Interviewer: What surface of the target does the binder cover?

Designer: A largely helical face, with leucines and aromatic rings bordered by basic residues. The target is the bacteriophage T5 Orf172 DNA-binding domain-containing protein from Lentinula, or possibly one domain of it. All structures and binding effects here are predictions, and none of these binders has been made or tested.

Interviewer: The target reads: MVPLLTVRLSRNRSQIMPKRSSRMLLILYASRRSRPPSLADGPGFLYAFVDRGRRWKIGMSKNFVRRKREWNRQCPSSDRRWMMPVAVKRRRRAESLVHLLLEFWSSDRPRTRCTQCQQTHMEIFEFNEFNADSRLVWESIVHSLLVKASTA

The starting design, a 90-residue minibinder, reads: MKLTDNEKELVKAIKEKAKKEGKSVAAVAARVAIKGKYAFALLGLTDKTPEELENMSIEEAKEELKRIIKENPSLKDMLNQVIEFELVEN

This is the structural model for those sequences.
Amino acid sequence: MVPLLTVRLSRNRSQIMPKRSSRMLLILYASRRSRPPSLADGPGFLYAFVDRGRRWKIGMSKNFVRRKREWNRQCPSSDRRWMMPVAVKRRRRAESLVHLLLEFWSSDRPRTRCTQCQQTHMEIFEFNEFNADSRLVWESIVHSLLVKASTA
Amino acid sequence: MKLTDNEKELVKAIKEKAKKEGKSVAAVAARVAIKGKYAFALLGLTDKTPEELENMSIEEAKEELKRIIKENPSLKDMLNQVIEFELVEN
């Protein structure tokens, strides 16, 4: 019998890439920033939450309140802090840009796409180990990156 | 080894820049690698565009980052770690 039924290797290899270099991220950012708007793109929000003070999720949605409810229902966590969302004119473009910005600061590359939500992927960011409070991390880095992507 | 589309774009951009400047591809590639980490840090921490950052010298970018750290000391450890990681990887 053919071992092709073990899709695990194909799926995992194709979805996970090593953290890209700053030079690659800069080129990608400039390229994606210059792309014309997609017809599928439009107004919305960049949202963020942190689980257990260390695991940051940054995504986009047309409807923040609904997206927050979906996350809390589908992937509950007792220690989740939701941050104030940032309004954006082109939510898909802004998400693409902010994920590049976040990758530079993260300890590892964004991992897996969530097949259960309406987003194209579920990316979890952890920043380098130092005893920073999640509120300080939000104020000094993460919020600034969301604002940068929203106005790019 | 086969290059990705993004790596092909990077190589093309470096070659064009080297031709414009009259410098070797190797020299421009080294400069882009070093400046890239400083430029990308500034990209996230300032209002500058990628084009504006490309026009900064490496020394100007380092001085701007020092100023930002002085104004926001909580960033020091994070910046040192990401810059040091990039240097080690290069």
């Amino acid at each position: 019998m053919v071992p092709l039924l073990t899709v695990r290797l194909s799926r995992n290899r194709s979805q996970i890439m090593p953290k890209r270099s700053s030079r690659m991220l800069l080129i990608l950012y400039a390229s994606r920033r210059s792309r014309p708007p997609s017809l599928a793109d439009g107004p919305g929000f960049l949202y963020a939450f942190v689980d257990r003070g260390r695991r940051w999720k940054i995504g986009m949605s047309k409807n923040f309140v609904r997206r927050k409810r979906e996350w809390n229902r589908q992937c509950p966590s007792s220690d989740r802090r939701w941050m104030m969302p940032v309004a954006v004119k082109r939510r898909r473009r802004a998400e693409s840009l902010v994920h590049l910005l976040l990758e530079f600061w993260s300890s590892d590359r964004p991992r897996t796409r969530c097949t259960q939500c309406q987003q194209t992927h579920m990316e979890i960011f952890e920043f380098n180990e130092f005893n920073a409070d999640s509120r300080l991390v939000w104020e000094s880095i993460v919020h600034s990156l969301l604002v940068k992507a929203s106005t790019a | 080894m086969k290059l990705t589309d993004n790596e092909k774009e990077l190589v093309k951009a470096i070659k064009e820049k080297a031709k414009k400047e009259g410098k070797s591809v190797a020299a421009v590639a080294a400069r882009v690698a070093i400046k890239g980490k400083y430029a990308f840090a500034l990209l996230g921490l300032t209002d500058k565009t990628p084009e504006e950052l490309e026009n900064m010298s490496i020394e100007e970018a380092k001085e701007e980052l020092k100023r930002i750290i002085k104004e926001n000391p909580s960033l020091k450890d994070m910046l040192n770690q990401v810059i040091e990681f990039e240097l080690v990887e290069n």

Each trial alters the template, the best design so far. What does L43S+E86A do?

Designer: L43, in binder helix 2, lies against target Y29, L101 and K148; E86, in helix 5, has no stable partner. The variant is far less likely to bind, by the model, and has no reliable pose. Serine probably leaves a hydrophobic gap, though either substitution could be responsible.

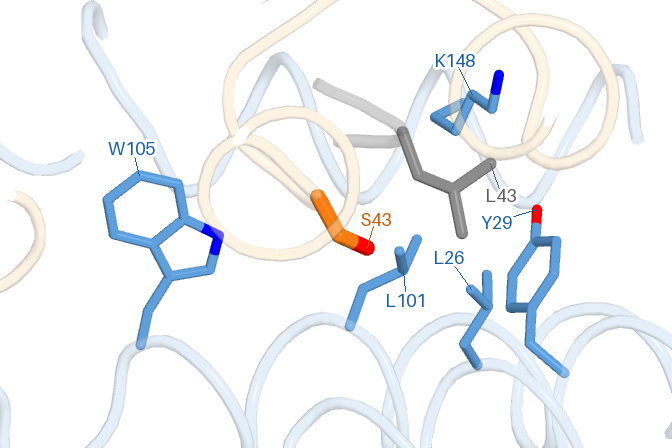
L43S overlaid on the template's pose near target Y29, L101 and K148, with the old side chain gray, the new one orange and target residues blue. These views use one predicted model apiece and draw its polar contacts as dashes; the discussion ignores those that don't recur across predictions.

Interviewer: What about K48Q+E86F?

Designer: K48, in a binder loop, hydrogen-bonds through its backbone to target K148, while E86 is unengaged. The model makes binding far less likely. It cannot place the binder with confidence, so the cause is unclear.

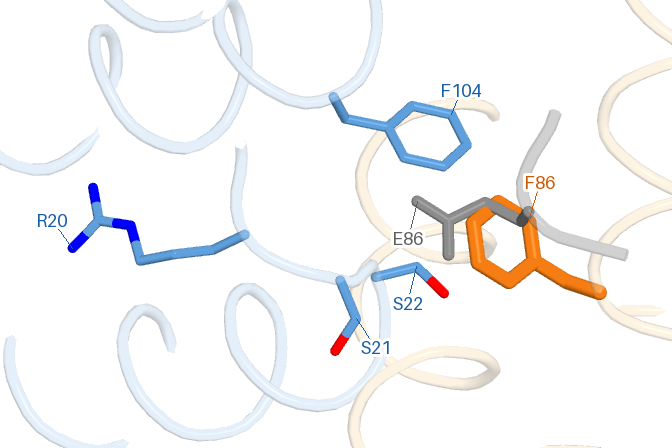
E86F overlaid on the template's pose near target R20, S21, S22 and F104.

Interviewer: And A33L+G36R+G44H?

Designer: These small helix 2 residues graze the target: A33 at R23, G36 at S22, G44 at L101 and L145. Predicted binding becomes far less likely, with no dependable pose. Larger side chains may crowd a close-fitting helix.

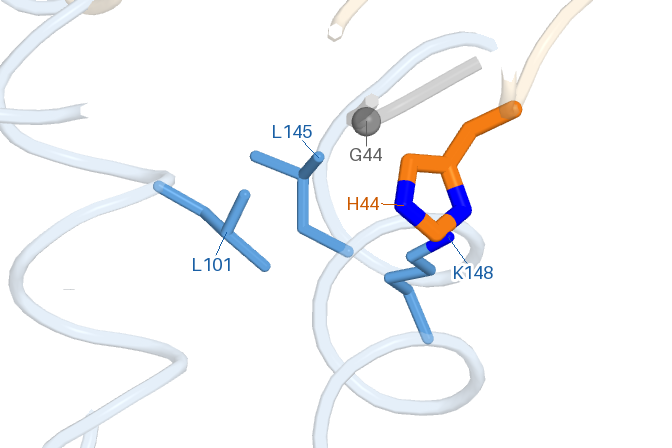
G44H overlaid on the template's pose near target L101, L145 and K148.

Interviewer: What happens with M78F?

Designer: M78, in binder helix 5, rests on target W105, F130 and I141. By the model, this design is far more likely to bind, and it becomes the template. F78 keeps those partners and adds V137 and S140. The pose shifts, bringing hydrogen bonds from binder G36 and S74 to target S22 and S140, respectively, and a salt bridge from binder E54 to target R23. The rigid ring probably fills this hydrophobic patch better.

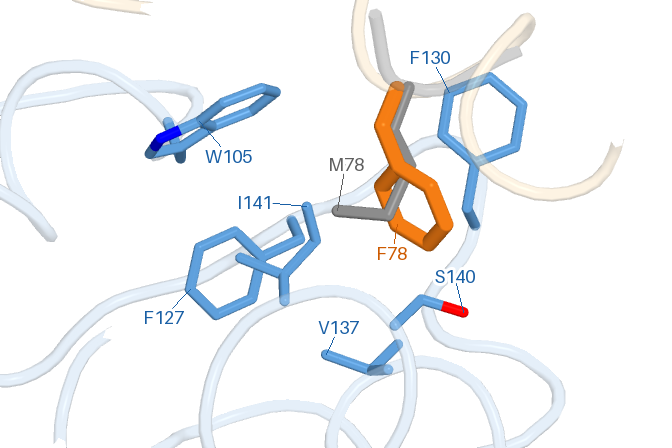
M78F among target W105, F130, V137, S140 and I141.

Interviewer: How does K48E fare?

Designer: K48 still makes its backbone hydrogen bond to target K148. The charge reversal leaves the design far less likely to bind in the model. That bond survives, and binder A41 loses target W105, but the contacts hardly explain so large a drop.

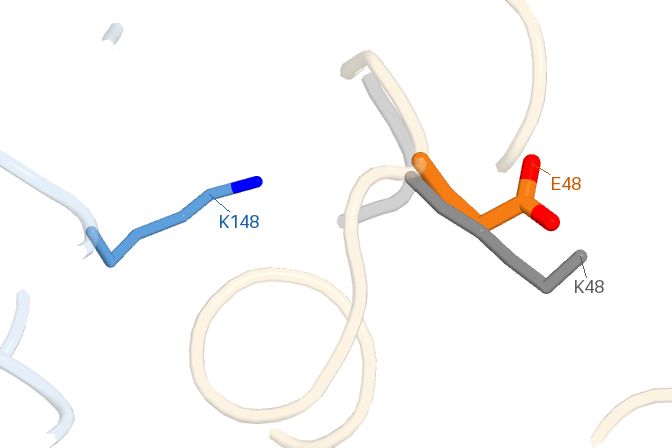
K48E beside target K148.

Interviewer: What of E7F+A41E+D77A?

Designer: Binder E7 touches target M24, A41 sits against target F104 and W105, and D77 meets target F130. Binding is computed to be far less likely, and no trustworthy pose emerges. Pressing glutamate against aromatic rings is one plausible cost.

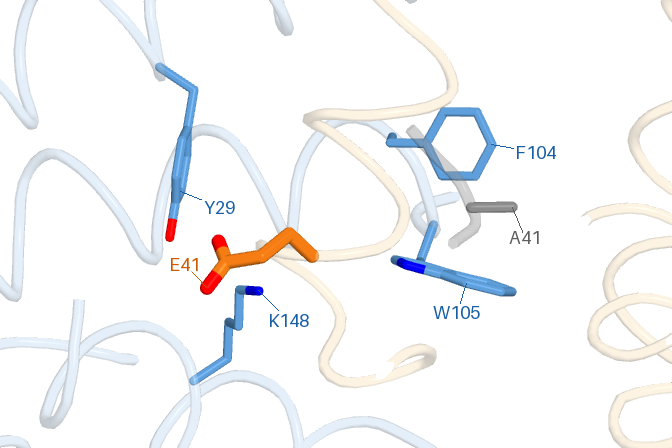
A41E overlaid on the template's pose near target F104 and W105.

Interviewer: And D47N+L79E+Q81M?

Designer: Binder D47 brushes target K148; in helix 5, L79 leans on target W105, and Q81 on target E129 and F130. This variant is far less likely to bind, the model says, and its placement is uncertain. I suspect burying a charge at 79, though that substitution isn't isolated.

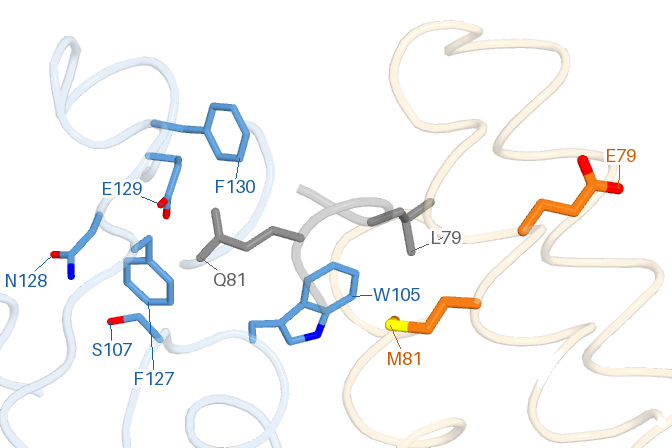
L79E and Q81M overlaid on the template's pose near target W105, E129 and F130.

Interviewer: What does L10F+D77N+I83Y do?

Designer: L10, in binder helix 1, contacts target R23 and M24; D77 meets target F130, and I83 just reaches target F104. The model rates binding far less likely. F10 adds target I27 and L28, and Y83 settles on F104, but N77 only grazes target N128. The polar links to target S22 and R23 gained with M78F disappear, so the added bulk may disturb the fit.

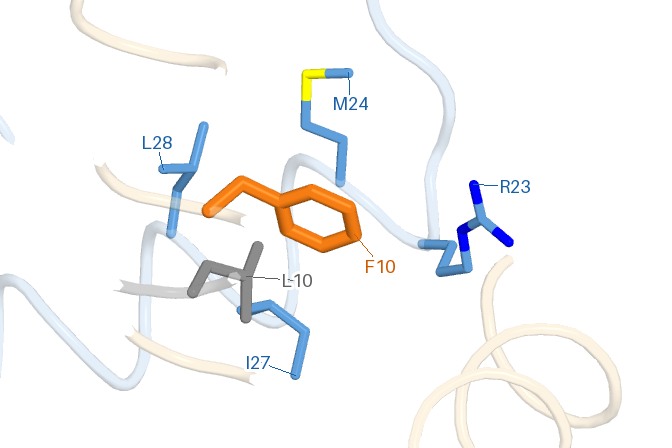
L10F near target R23, M24, I27 and L28, with the template overlaid on the new pose.

Interviewer: How about A33I+G36L+F78M?

Designer: Binder A33 skims target S22, G36 hydrogen-bonds to it, and F78 covers the patch around target W105. Together the substitutions make binding far less likely, by the model. In a shifted pose, I33 meets target R23 and L36 meets target L26, while M78 lacks target V137 and S140. Losing the ring probably contributes, given M78F's effect alone.

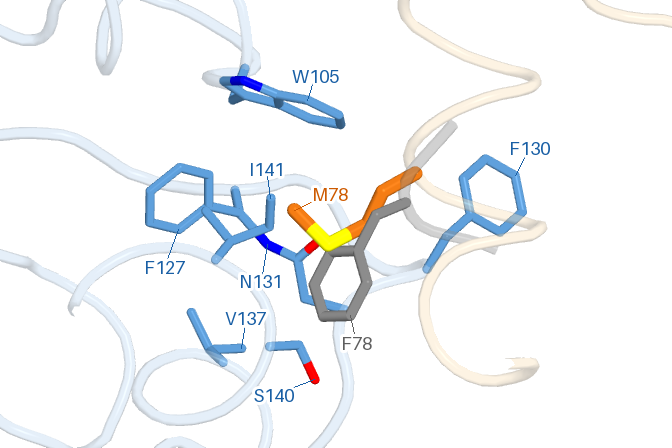
F78M among target W105, F127, V137, S140 and I141.

Interviewer: And K37M+S74K+D77M?

Designer: Binder K37 hydrogen-bonds through its backbone to target S22, S74 bonds to target S140, and D77 touches target F130. The result is more likely to bind, according to the model, and is the new template. K74 lies against target L136, M37 and M77 make only glancing contacts, and binder F40 gains target Y29. Longer, greasier side chains may suit the area around L136, but no single substitution can be credited.

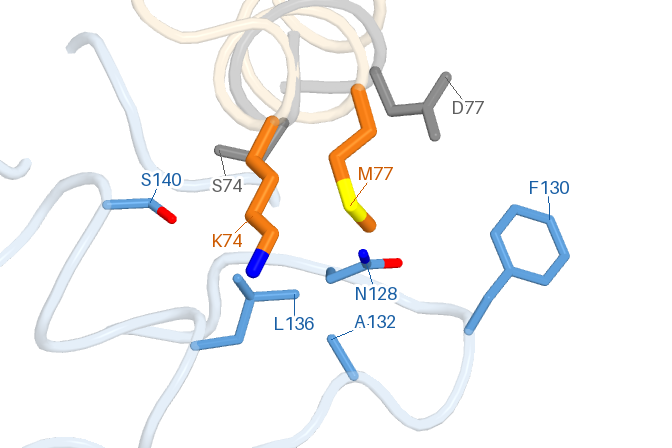
S74K and D77M near target N128, F130, L136 and S140.

Interviewer: What comes of I34V+F85A?

Designer: Binder I34 has no lasting target contact, and F85, in helix 5, touches target T6. By the model, binding is about as likely as before, so the template stays. Neither new residue engages the target, although binder E86 gains a hydrogen bond to target S22. The T6 contact seems dispensable.

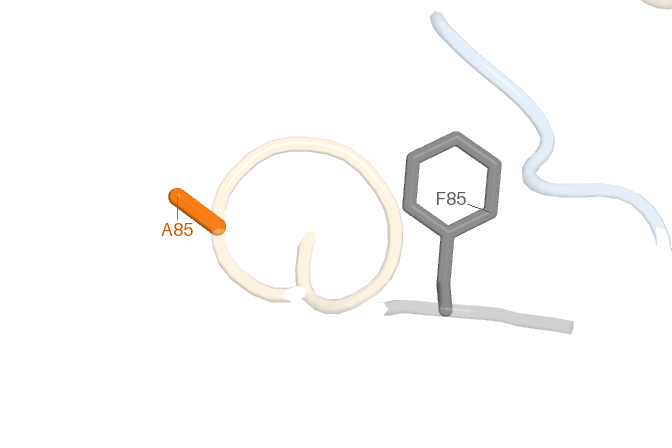
F85A with the template overlaid on the new pose, and no target residue close enough to draw.

Interviewer: And L43A+T46S+F78H?

Designer: Binder L43 lies against target Y29, L101 and K148, T46 bonds through its backbone to K148, and F78 occupies its hydrophobic patch. The prediction is a design far less likely to bind, without a settled pose. Shrinking leucine and making the ring polar could both weaken the packing.

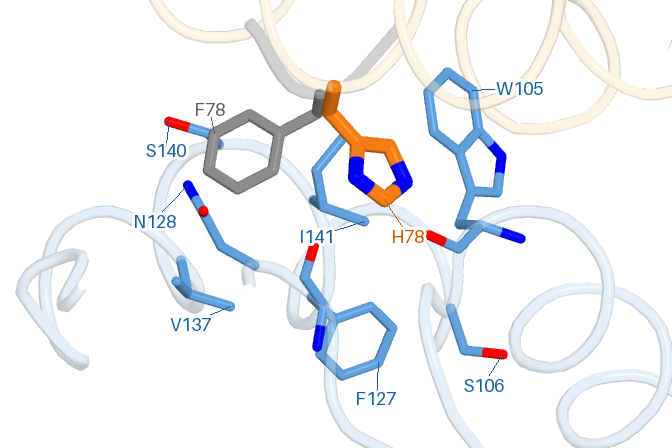
F78H overlaid on the template's pose near target W105, V137, S140 and I141.

Interviewer: What about A30P+E54P?

Designer: A30, in binder helix 2, has no regular partner; E54, in helix 3, forms a salt bridge with target R23. In the model, binding is far less likely. The bridge goes, as does binder V32's contact with R23. Proline lacks the amide hydrogen a helix needs, so distortion may contribute.

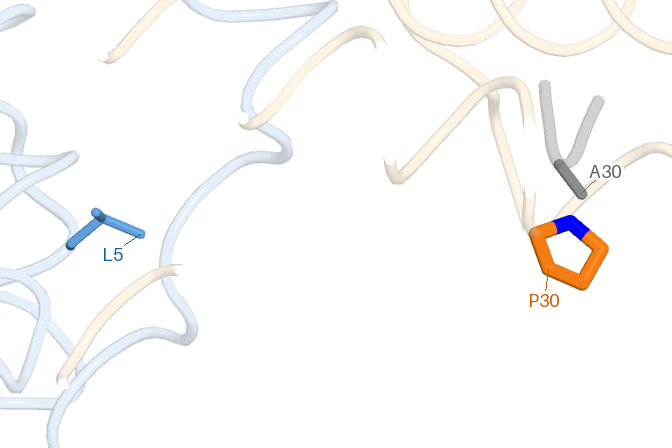
A30P near target L5.

Interviewer: What does F85I do?

Designer: It replaces the ring touching target T6. The modelled chance of binding is essentially unchanged, and the template stands. I85 finds no stable partner, again suggesting that the ring contributes little.

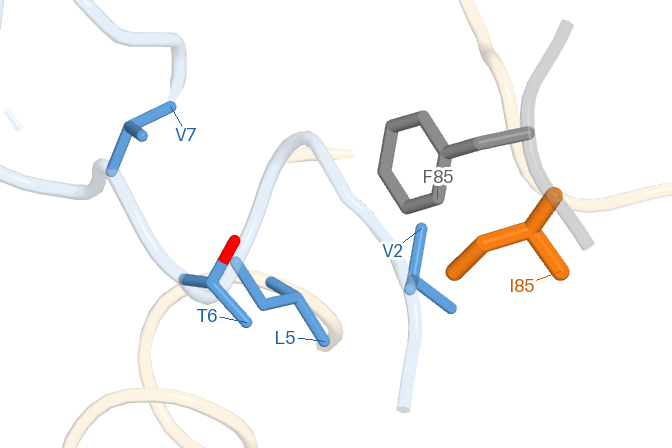
F85I near target V2, L5, T6 and V7.

Interviewer: And F40M+F85K?

Designer: F40, in binder helix 2, nestles among target L25, L26, Y29, L100, L101 and F104, while F85 touches target T6. The model finds this variant more likely to bind, so it becomes the template. M40 gives up Y29 and L100 and adds target S22; K85 grazes target S107. The pose shifts, and binder N6 gains target L9 and hydrogen-bonds to target S10. Flexible methionine may permit that reseating, though lysine's part can't be separated.

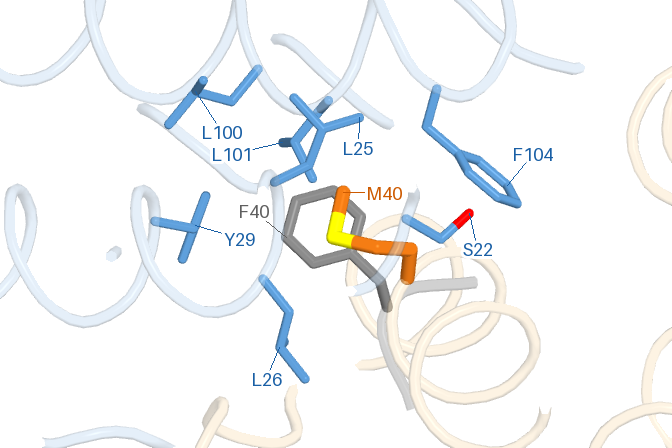
F40M among target S22, L25, L26, L101 and F104.

Interviewer: How does K17W+G36W fare?

Designer: K17, in binder helix 1, rests on target L4, and G36 skims target S22 and R23. This pair is less likely to bind, by the model. W36 presses on target S22, R23 and L26, but W17 has no steady partner, and the shifted pose separates binder N6 from target L9, S10 and M24. The bulk may pry helix 1 away.

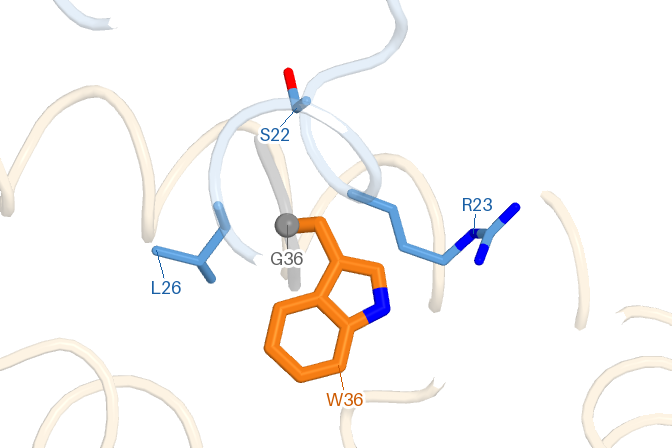
G36W against target S22, R23 and L26.

Interviewer: And N6D+E54I+Q81M?

Designer: Binder N6 hydrogen-bonds to target S10 and touches L9 and M24; E54 meets target L5 and pairs with R23; Q81 touches target N128. Binding comes out far less likely in the model. The pose moves, leaving D6 grazing target L28, I54 on target L26, and M81 on target E129 and F130. The new packing apparently cannot replace the lost polar links.

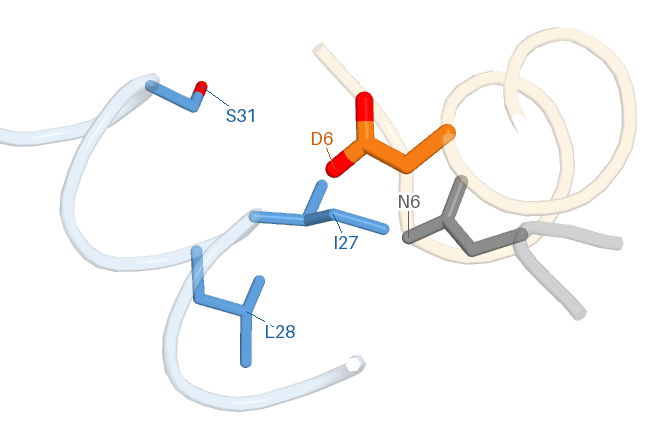
D6, from N6D, near target I27, L28 and S31, with the template overlaid on the new pose.

Interviewer: Which design is best overall?

Designer: The one carrying K37M+F40M+S74K+D77M+M78F+F85K. By the model, it is far more likely to bind than the start, and its interface is confidently predicted.

It reads: MKLTDNEKELVKAIKEKAKKEGKSVAAVAARVAIKGMYAMALLGLTDKTPEELENMSIEEAKEELKRIIKENPKLKMFLNQVIEKELVEN

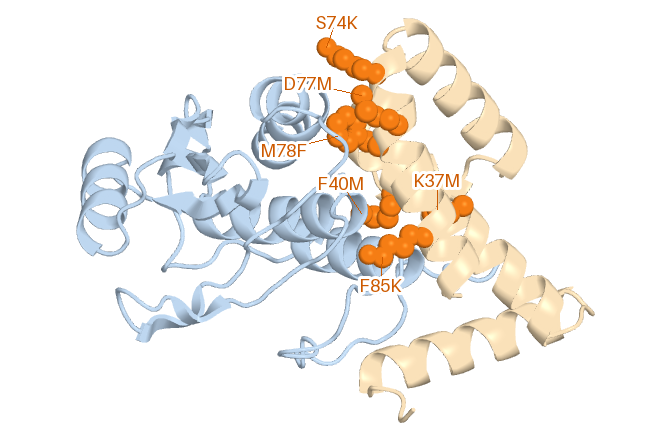
The whole final complex, with the target pale blue, the binder pale orange and side chains that differ from the start as orange spheres.

Interviewer: What does this target want from a binder?

Designer: The predictions favor a hydrophobic center. The clearest preference is phenylalanine at binder 78, against target W105, V137 and I141. Binder M40 and L43 cover the target's L26, Y29 and L101 region, while L45, L79 and V82 gather around target W105.

At the rim, they favor keeping binder N6 bonded to target S10, E51 and E54 paired with target R33 and R23, and the loop backbone at 46 and 48 against target K148. Binder 85 tolerates varied side chains. Avoid glutamate at 48 and, on the weaker evidence of combined substitutions, bulk at 33, 36 and 44, charge at 41 and 79, small residues at 43, and prolines within the helices.